Researcher: A serine at the start of a helix marks this site, the one that typically carries the cofactor in this protein family. The target is a phosphopantetheine-binding protein from Streptomyces gilvifuscus, possibly a single domain of it.

Target sequence: VFDSADAATQPGTEAEQLIADIWSEVLDLPGLDIHTNFFALGGHSLLATRIVSRLRAALNTDIPLALIFDNPTIHTMAIALEELLLETVAEPTAADGASIERTPS

Starting minibinder: PSISDVIVNIRIIQDKNGKYRMGLVLKNVPPKIAEELFKIFDRYAKRILRGVTRLMEDGFDDELFEKVEKEYLALRRKLMEAVEKGFAQ

The two are predicted to dock like this:
Amino acid sequence: VFDSADAATQPGTEAEQLIADIWSEVLDLPGLDIHTNFFALGGHSLLATRIVSRLRAALNTDIPLALIFDNPTIHTMAIALEELLLETVAEPTAADGASIERTPS
Amino acid sequence: PSISDVIVNIRIIQDKNGKYRMGLVLKNVPPKIAEELFKIFDRYAKRILRGVTRLMEDGFDDELFEKVEKEYLALRRKLMEAVEKGFAQ
């Protein structure tokens, strides 16, 4: 039995393609797999602000910063983005904030 | 817990009023080390957060981003050094 999980999965939707293009540019990495976690690719919280800023500019919509933290792959971010755009079609609004987390061992 | 299980992440968030905040997310960090990490974080976070707020609210300037990123990465380095020092004790 061969495991095909190593093959890069290409973007299949317009949302996935937009997100992949932005991630590729910001991370300086071509050929991104839509299921790979942003933070595993060398992303960090500040780079996430650049991603969201680019996305806001491209869509002229106030995309929440939490979108990438809650949905850290191209695939999941694309799903969340599409849901957001359906909910905010009439006007852009301020994004929800996330609370600060602390999890001692 | 082993140092290999430690997670130290800086999180930049936007609250429901649109205000940007920075937090420190820790997993598997002993309380004594966590106290040191919060001291280091608190020392530098406000300046970085001001830069983030300018980037997100005043137009995303690539030159400003590079300056903010340099400070951000330096803070990450200080936090990881403190983790390593804490586990060496």
């Amino acid at each position: 039995v061969f495991d095909s999980a190593d093959a890069a999965t290409q973007p299949g939707t317009e949302a996935e393609q937009l997100i992949a293009d932005i991630w590729s540019e910001v991370l300086d990495l071509p050929g991104l797999d839509i299921h790979t976690n942003f933070f595993a690719l060398g992303g960090h919280s500040l780079l996430a602000t650049r991603i969201v800023s680019r996305l806001r500019a491209a869509l002229n919509t106030d995309i929440p910063l939490a979108l990438i933290f809650d949905n850290p792959t191209i695939h999941t971010m694309a799903i969340a983005l599409e849901e957001l755009l359906l909910e905010t079609v009439a006007e852009p609004t301020a994004a929800d904030g996330a609370s600060i987390e602390r999890t001692p061992s | 817990p082993s140092i290999s299980d430690v997670i130290v992440n800086i999180r930049i968030i936007q609250d429901k009023n649109g205000k940007y905040r920075m937090g420190l997310v820790l997993k598997n960090v002993p309380p004594k080390i966590a106290e040191e990490l919060f001291k280091i974080f608190d020392r530098y976070a406000k300046r970085i957060l001001r830069g983030v707020t300018r980037l997100m609210e005043d137009g995303f300037d690539d030159e400003l981003f590079e300056k903010v990123e340099k400070e951000y990465l330096a803070l990450r380095r200080k936090l990881m050094e403190a983790v390593e020092k804490g586990f060496a004790q």

What kind of evidence do we have about the surface around that serine, the target's Ser45?

Modeller: Every structure and outcome here is a computed prediction, with nothing measured in a laboratory. Each round edits the current lead and is compared with it.

Researcher: The first round makes R11E and K27E. The binder's Arg11, on its first strand, rests against target Phe69, while Lys27, in a loop, has no lasting contact. What happens?

Modeller: The pair is computed to be neutral, so the starting design stays. Glu11 leaves target Phe69 and only grazes Ser45, and Glu27 stays clear. The arginine's contact seems dispensable.

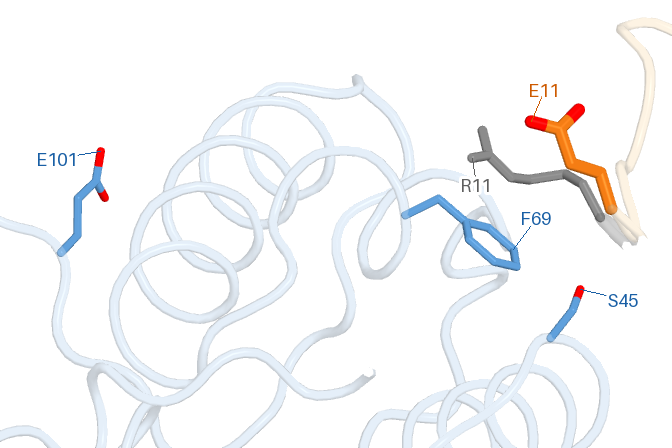
R11E near target Ser45, Phe69 and Glu101, with the old side chain gray, the new one orange and target residues blue. The close-ups each come from a single predicted structure, whose polar contacts are dashed; the discussion ignores those that don't recur across predictions.

Researcher: What about Y20F? The binder's Tyr20, on the second strand, hydrogen-bonds to target Arg56 and lies against Leu65.

Modeller: That edit is computed to be unfavorable and is dropped. Phe20 still meets target Leu65 but has no hydroxyl for Arg56. The pose shifts, and binder Arg11 leaves target Phe69. The hydrogen bond probably helps position the binder.

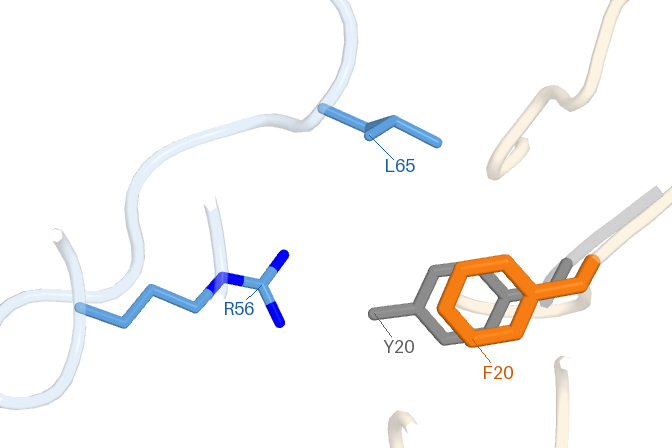
Y20F with target Arg56 and Leu65.

Researcher: And F60W? Phe60 sits in a binder loop, against target Thr49, Arg50 and Ser53.

Modeller: It is computed to be favorable, and Trp60 enters the current lead. Its neighbors are unchanged, so the larger ring may simply cover that helix face better, including the long side chain of target Arg50.

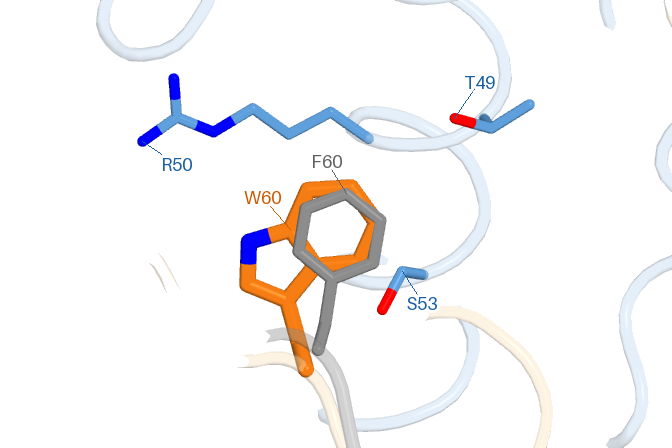
F60W with target Thr49, Arg50 and Ser53.

Researcher: The next round pairs I10V with M56I. In the binder, loop residue Ile10 brushes target Ser45, and Met56, on the first helix, touches target Thr49.

Modeller: Together they are computed to be strongly unfavorable, and neither is kept. Val10 still brushes target Ser45, but Ile56 loses touch with the target, though binder Gln14 gains a hydrogen bond to the backbone of target Leu65. Isoleucine may lack methionine's reach, but the edits aren't separated.

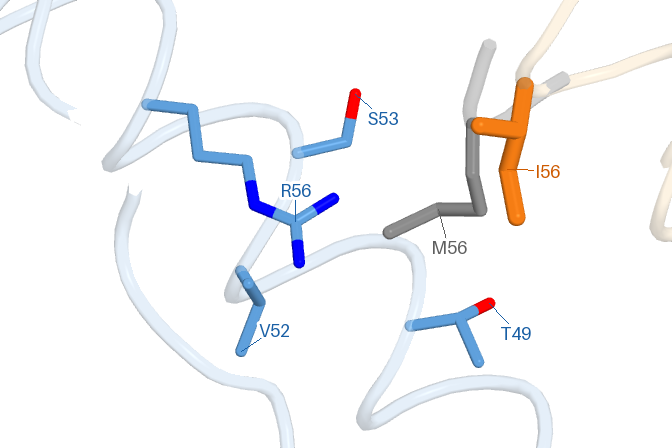
M56I with target Thr49, Val52, Ser53 and Arg56.

Researcher: How does I12T fare? The binder's Ile12, on the first strand, makes a backbone hydrogen bond to target Ser45 and nestles against Ser45, Leu46 and Thr49.

Modeller: This is computed to be highly unfavorable, so Ile12 stays. Thr12 keeps the backbone bond, adds a hydrogen bond to target Ser45 and touches Thr49 and Leu65, but gives up Leu46. Binder Tyr72 gains target Ser45, while binder Phe65 loses Arg50. A polar bond apparently cannot replace the nonpolar packing here.

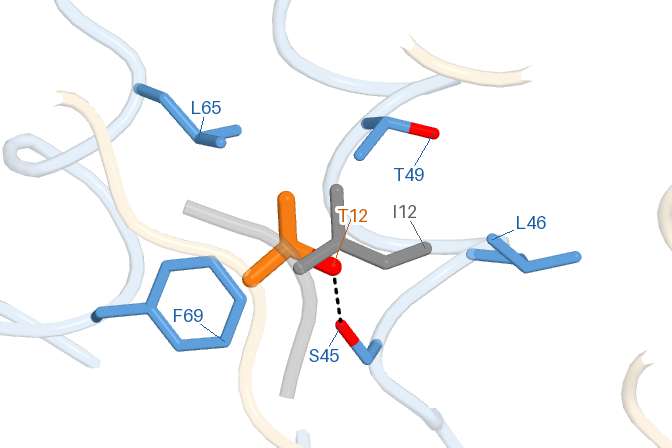
I12T with target Ser45, Leu46, Thr49, Leu65 and Phe69.

Researcher: Take E69Y with R76Q, both on the binder's second helix. Glu69 leans on target Leu46, and Arg76 just reaches His44.

Modeller: The combination is computed to be unfavorable and is set aside. Tyr69 still leans on target Leu46, while Gln76 makes no regular contact. Such small differences don't clearly explain the result.

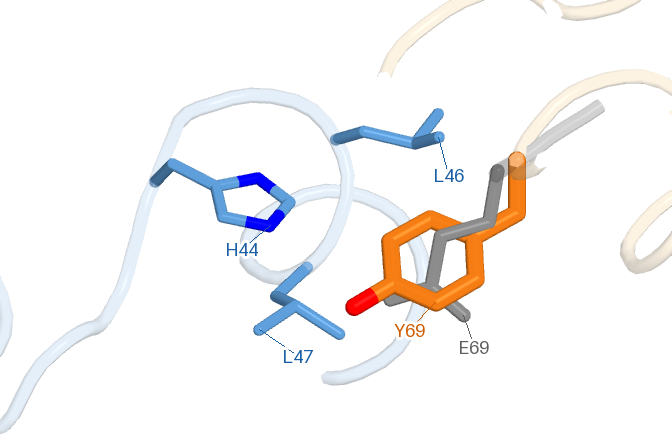
E69Y with target His44, Leu46 and Leu47.

Researcher: What of Q14R with F65R? The binder's Gln14, on the first strand, hydrogen-bonds to target Arg56. Its Phe65, on the second helix, covers target Leu46 and Arg50.

Modeller: They are computed to be severely unfavorable, and the current lead stands. No reliable binding arrangement emerges. Each edit puts a positive charge near a target arginine, and one also removes a nonpolar ring, so either could be responsible.

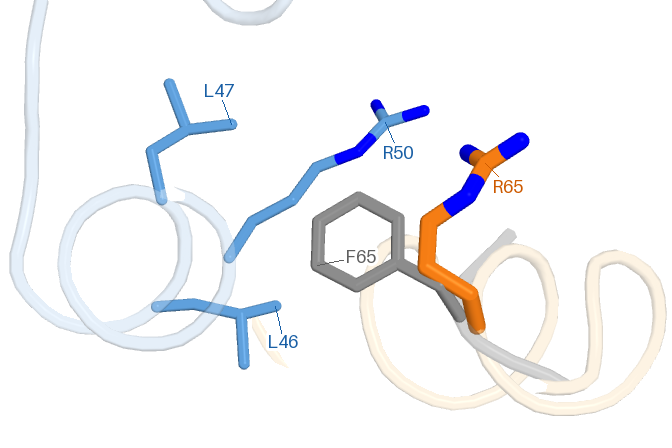
F65R, laid onto the earlier design's pose, with target Leu46, Leu47 and Arg50.

Researcher: Now Y20W and Y72I. Binder Tyr20 has its bond to target Arg56 and its contact with Leu65. Tyr72, on the binder's second helix, lies across target His44 and Leu46.

Modeller: This round is computed to be very unfavorable and is discarded. The binder's placement becomes too uncertain to read contacts. Losing the hydroxyl at 20 or the flat ring at 72 could each contribute.

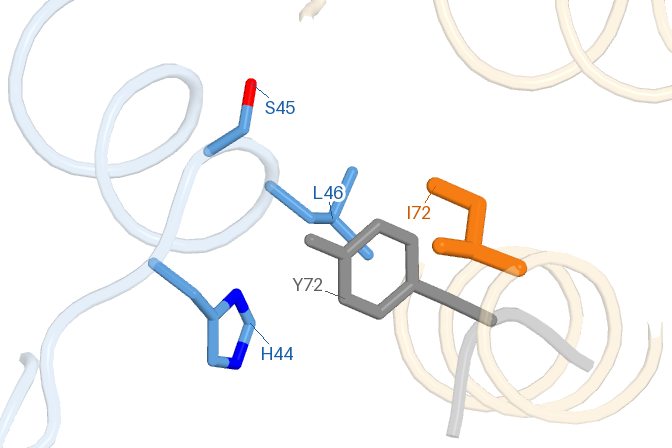
Y72I with target His44, Ser45 and Leu46.

Researcher: Suppose R11Y comes with E69H. Binder Arg11 meets target Phe69, and binder Glu69 meets target Leu46.

Modeller: The result is computed to be unfavorable, so both original residues remain. The pose moves, with Tyr11 skimming target Ser45 and Glu101, and His69 still on Leu46. Losing target Phe69 was tolerated with R11E, so that alone is an unlikely explanation.

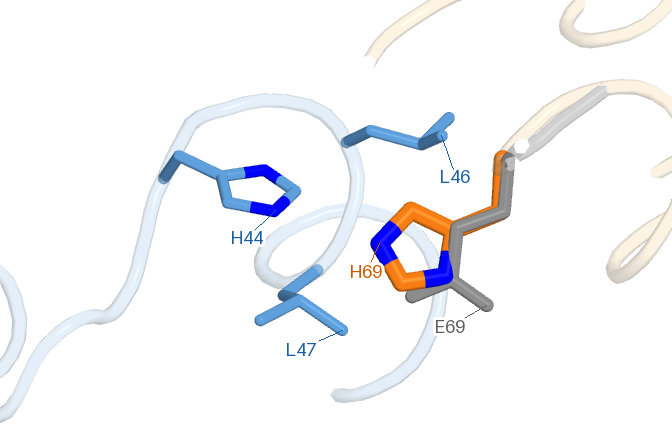
E69H, with the old binder laid onto the new pose, near target His44, Leu46 and Leu47.

Researcher: How about I12V and R76K? Binder Ile12 has its backbone bond to target Ser45 and contacts with Ser45, Leu46 and Thr49, while binder Arg76 grazes His44.

Modeller: These are computed to be unfavorable and aren't retained. Val12 preserves the backbone bond and touches target Thr49 and Leu65, but no longer packs against Ser45 or Leu46. Lys76 makes no lasting contact, and binder Glu69 gains a hydrogen bond to target His44. Valine may be too short, as threonine may have been, though R76K clouds the comparison.

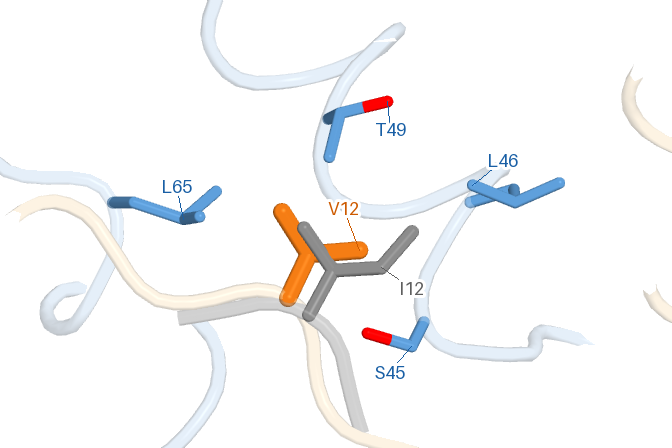
I12V with target Ser45, Leu46, Thr49 and Leu65.

Researcher: Another round combines Q14E and E57T. Binder Gln14 hydrogen-bonds to target Arg56, and Glu57, on the binder's first helix, has no regular partner.

Modeller: The pair is computed to be favorable, and both join the current lead. Glu14 forms a salt bridge with target Arg56, touches Leu65 and hydrogen-bonds to its backbone. Thr57 stays off the target. The charge pairing plausibly outweighs repulsion from nearby target Asp62, although E57T could also contribute.

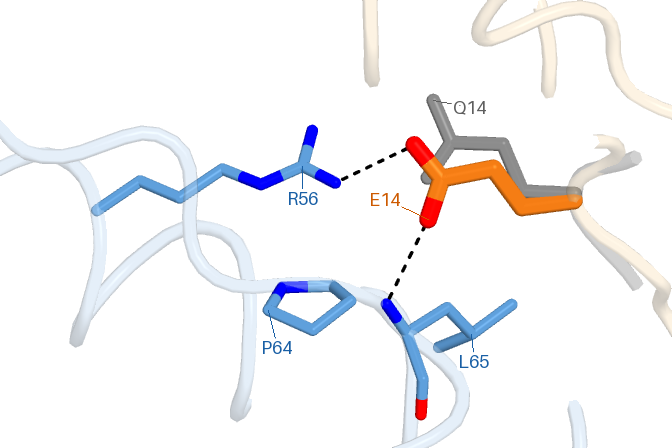
Q14E with target Arg56, Pro64 and Leu65.

Researcher: What follows from Y72L and R76Y? Binder Tyr72 spans target His44 and Leu46, and binder Arg76 sits at the fringe of His44.

Modeller: They are computed to be strongly unfavorable, leaving the current lead unchanged. There is no dependable pose. A ring at 76 evidently doesn't rescue a design lacking one at 72, and it might do harm itself.

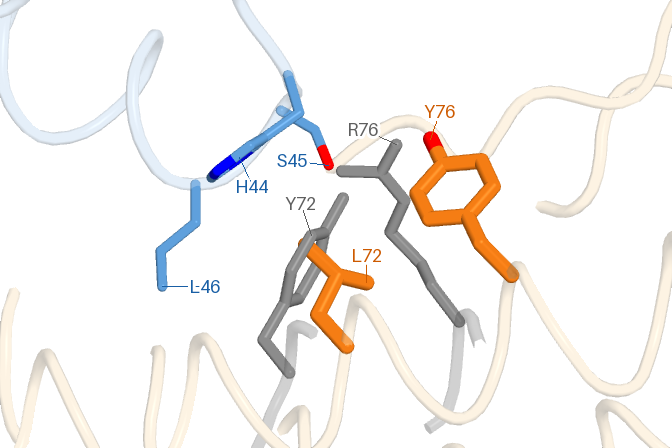
Y72L and R76Y with target His44, Ser45 and Leu46.

Researcher: And Y72L with F65Y? Binder Tyr72 lies on target His44 and Leu46, and binder Phe65 now contacts target Leu46, Leu47 and Arg50.

Modeller: This pairing is computed to be deeply unfavorable and is dropped too. Again the binder finds no settled position. Every design with an aliphatic residue at 72 has done this, suggesting the ring matters, but each carried another edit. The hydroxyl at 65 can't be judged separately.

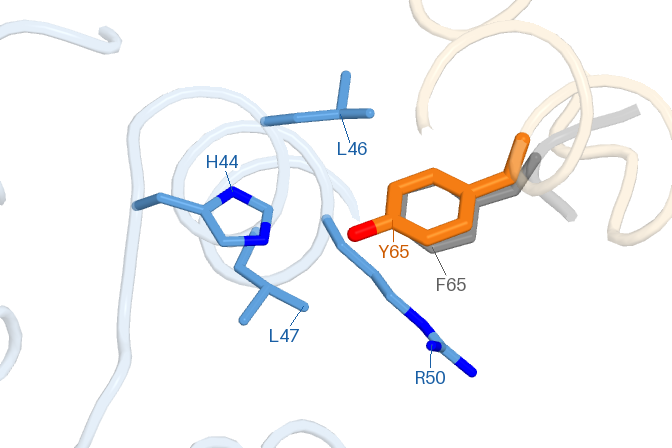
F65Y with target His44, Leu46, Leu47 and Arg50.

Researcher: Consider I12L with Y20F. Binder Ile12 bonds through its backbone to target Ser45 and touches Ser45, Leu46, Thr49 and Leu65. Binder Tyr20 bonds to target Arg56 and touches Leu65.

Modeller: The outcome is computed to be very unfavorable, and neither carries forward. Leu12 loses the backbone bond and touches only target Ser45, while Phe20 retains only Leu65. Y20F alone cost less in an earlier design, so leucine's different branching probably adds a poor fit.

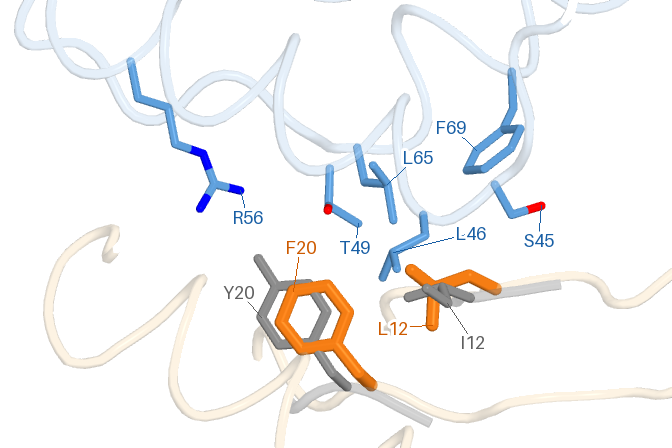
I12L and Y20F with target Ser45, Leu46, Thr49, Arg56, Leu65 and Phe69.

Researcher: What about W60F with E63A? Binder Trp60 covers target Thr49, Arg50 and Ser53, and Glu63, on the binder's second helix, has no stable contact.

Modeller: That is computed to be unfavorable, so Trp60 and Glu63 stay. Phe60 meets the same target residues, and Ala63 meets none. This agrees with the earlier preference for the larger ring, though E63A may share the cost.

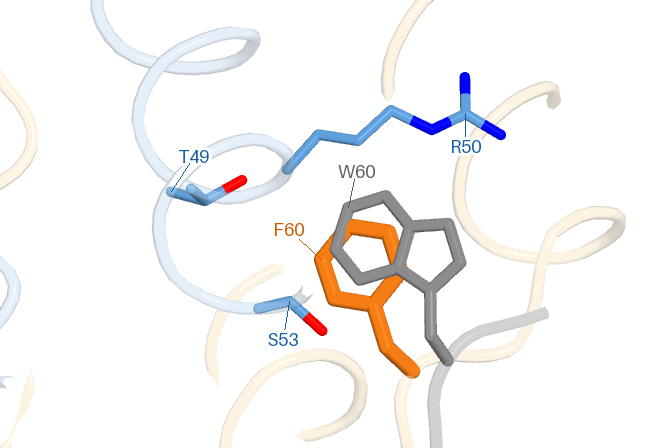
W60F with target Thr49, Arg50 and Ser53.

Researcher: Then come D62E and F65I. The binder's Asp62, on its second helix, forms a salt bridge with target Arg50, and its Phe65 rests on target Leu46, Leu47 and Arg50.

Modeller: Together they are computed to be severely unfavorable and are rejected. No trustworthy pose remains. Glutamate keeps the charge but lengthens the side chain, and isoleucine gives up the ring's breadth. Either might disturb the fit around target Arg50.

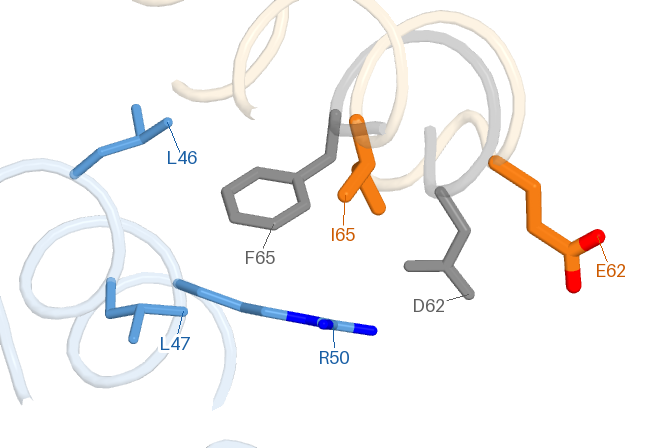
F65I and D62E, laid onto the earlier design's pose, with target Leu46, Leu47 and Arg50.

Researcher: How do V25P and Y72W fare? Val25, in a binder loop, has no persistent target contact, and binder Tyr72 lies over target His44 and Leu46.

Modeller: This round is computed to be favorable, and the current lead takes both. Trp72 touches target Ser45 as well as His44 and Leu46, while Pro25 stays away. A broader ring likely covers the helix start better, though proline could help by stiffening its loop.

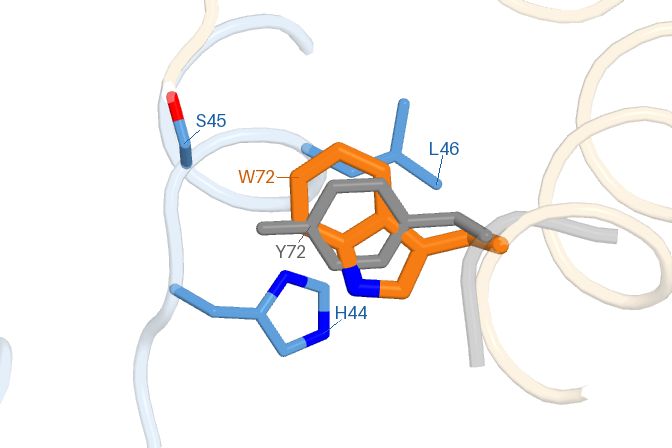
Y72W with target His44, Ser45 and Leu46.

Researcher: And M56Y with D62Q? Binder Met56 now fits against target Thr49, Val52 and Ser53, and binder Asp62 pairs with target Arg50.

Modeller: Those edits are computed to be highly unfavorable, so neither stays. The prediction offers no convincing placement. Tyrosine may be too rigid and bulky for methionine's niche, and glutamine cannot form the salt bridge, but their effects can't be disentangled.

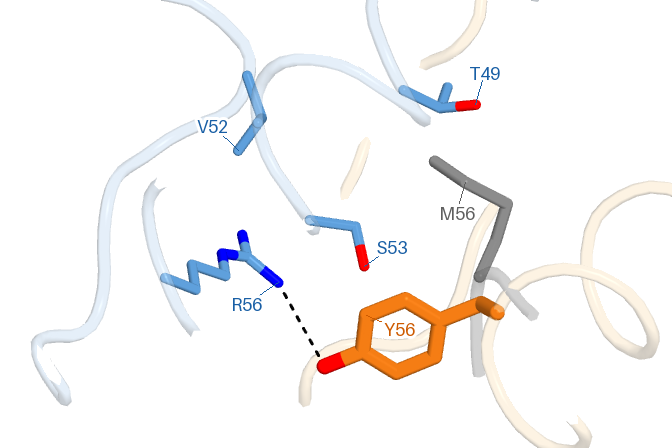
M56Y with target Thr49, Val52, Ser53 and Arg56.

Researcher: What does E14K do? Binder Glu14 has its salt bridge to target Arg56, sits near target Asp62, and both touches Leu65 and bonds to its backbone.

Modeller: The charge reversal is computed to be unfavorable, and Glu14 stays. Lys14 has no consistent contact, and binder Tyr20 loses its bond to target Arg56 while gaining Leu65. Binder Met56 leaves target Ser53 and makes a backbone hydrogen bond to Arg56, and binder Trp72 bonds to target His44. Repulsion from target Arg56 probably drives the rearrangement.

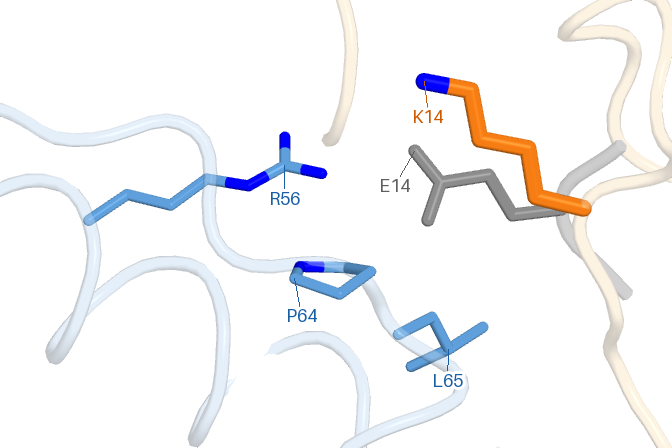
E14K with target Arg56, Pro64 and Leu65.

Researcher: Which design comes out best overall?

Modeller: The one carrying Q14E, V25P, E57T, F60W and Y72W. It is computed to be far more favorable than the start, with a confidently predicted interface.

Final sequence: PSISDVIVNIRIIEDKNGKYRMGLPLKNVPPKIAEELFKIFDRYAKRILRGVTRLMTDGWDDELFEKVEKEWLALRRKLMEAVEKGFAQ

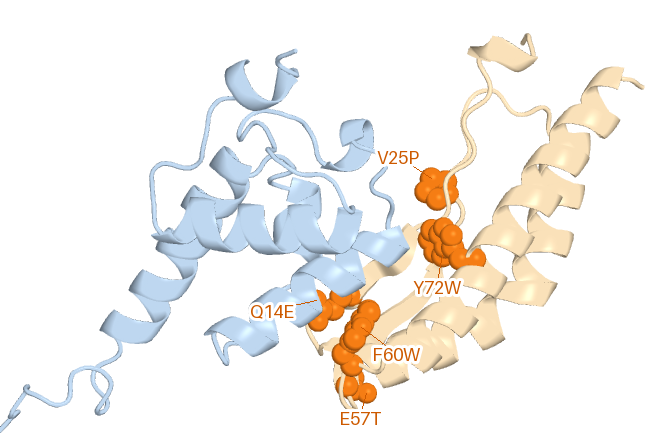
The final complex, with the target pale blue, the binder pale orange and side chains that differ from the start as orange spheres.

Researcher: So what does this target want from a binder?

Modeller: The predictions favor nonpolar cover over the helix beginning at target Ser45. Binder Ile12 supplies a backbone bond to that serine and a close fit against target Leu46, Thr49 and Leu65. Binder Trp72 covers target His44 through Leu46, and binder Phe65, Val68 and Glu69 also gather around Leu46. Farther along, a large ring at binder 60 and flexible Met56 suit the face around target Thr49 and Ser53.

They also favor polar partners for the target's arginines: binder Glu14 and the Tyr20 hydroxyl for Arg56, and binder Asp62 for Arg50. Binder Arg11's contact with target Phe69 looks less important.

They disfavor positive charge at binder 14, losing the hydroxyl at 20, and smaller, polar or differently branched residues at 12. With less certainty, because those edits came in pairs, they also argue against removing the ring at 72 or replacing the binder's Met56, Asp62 or Phe65.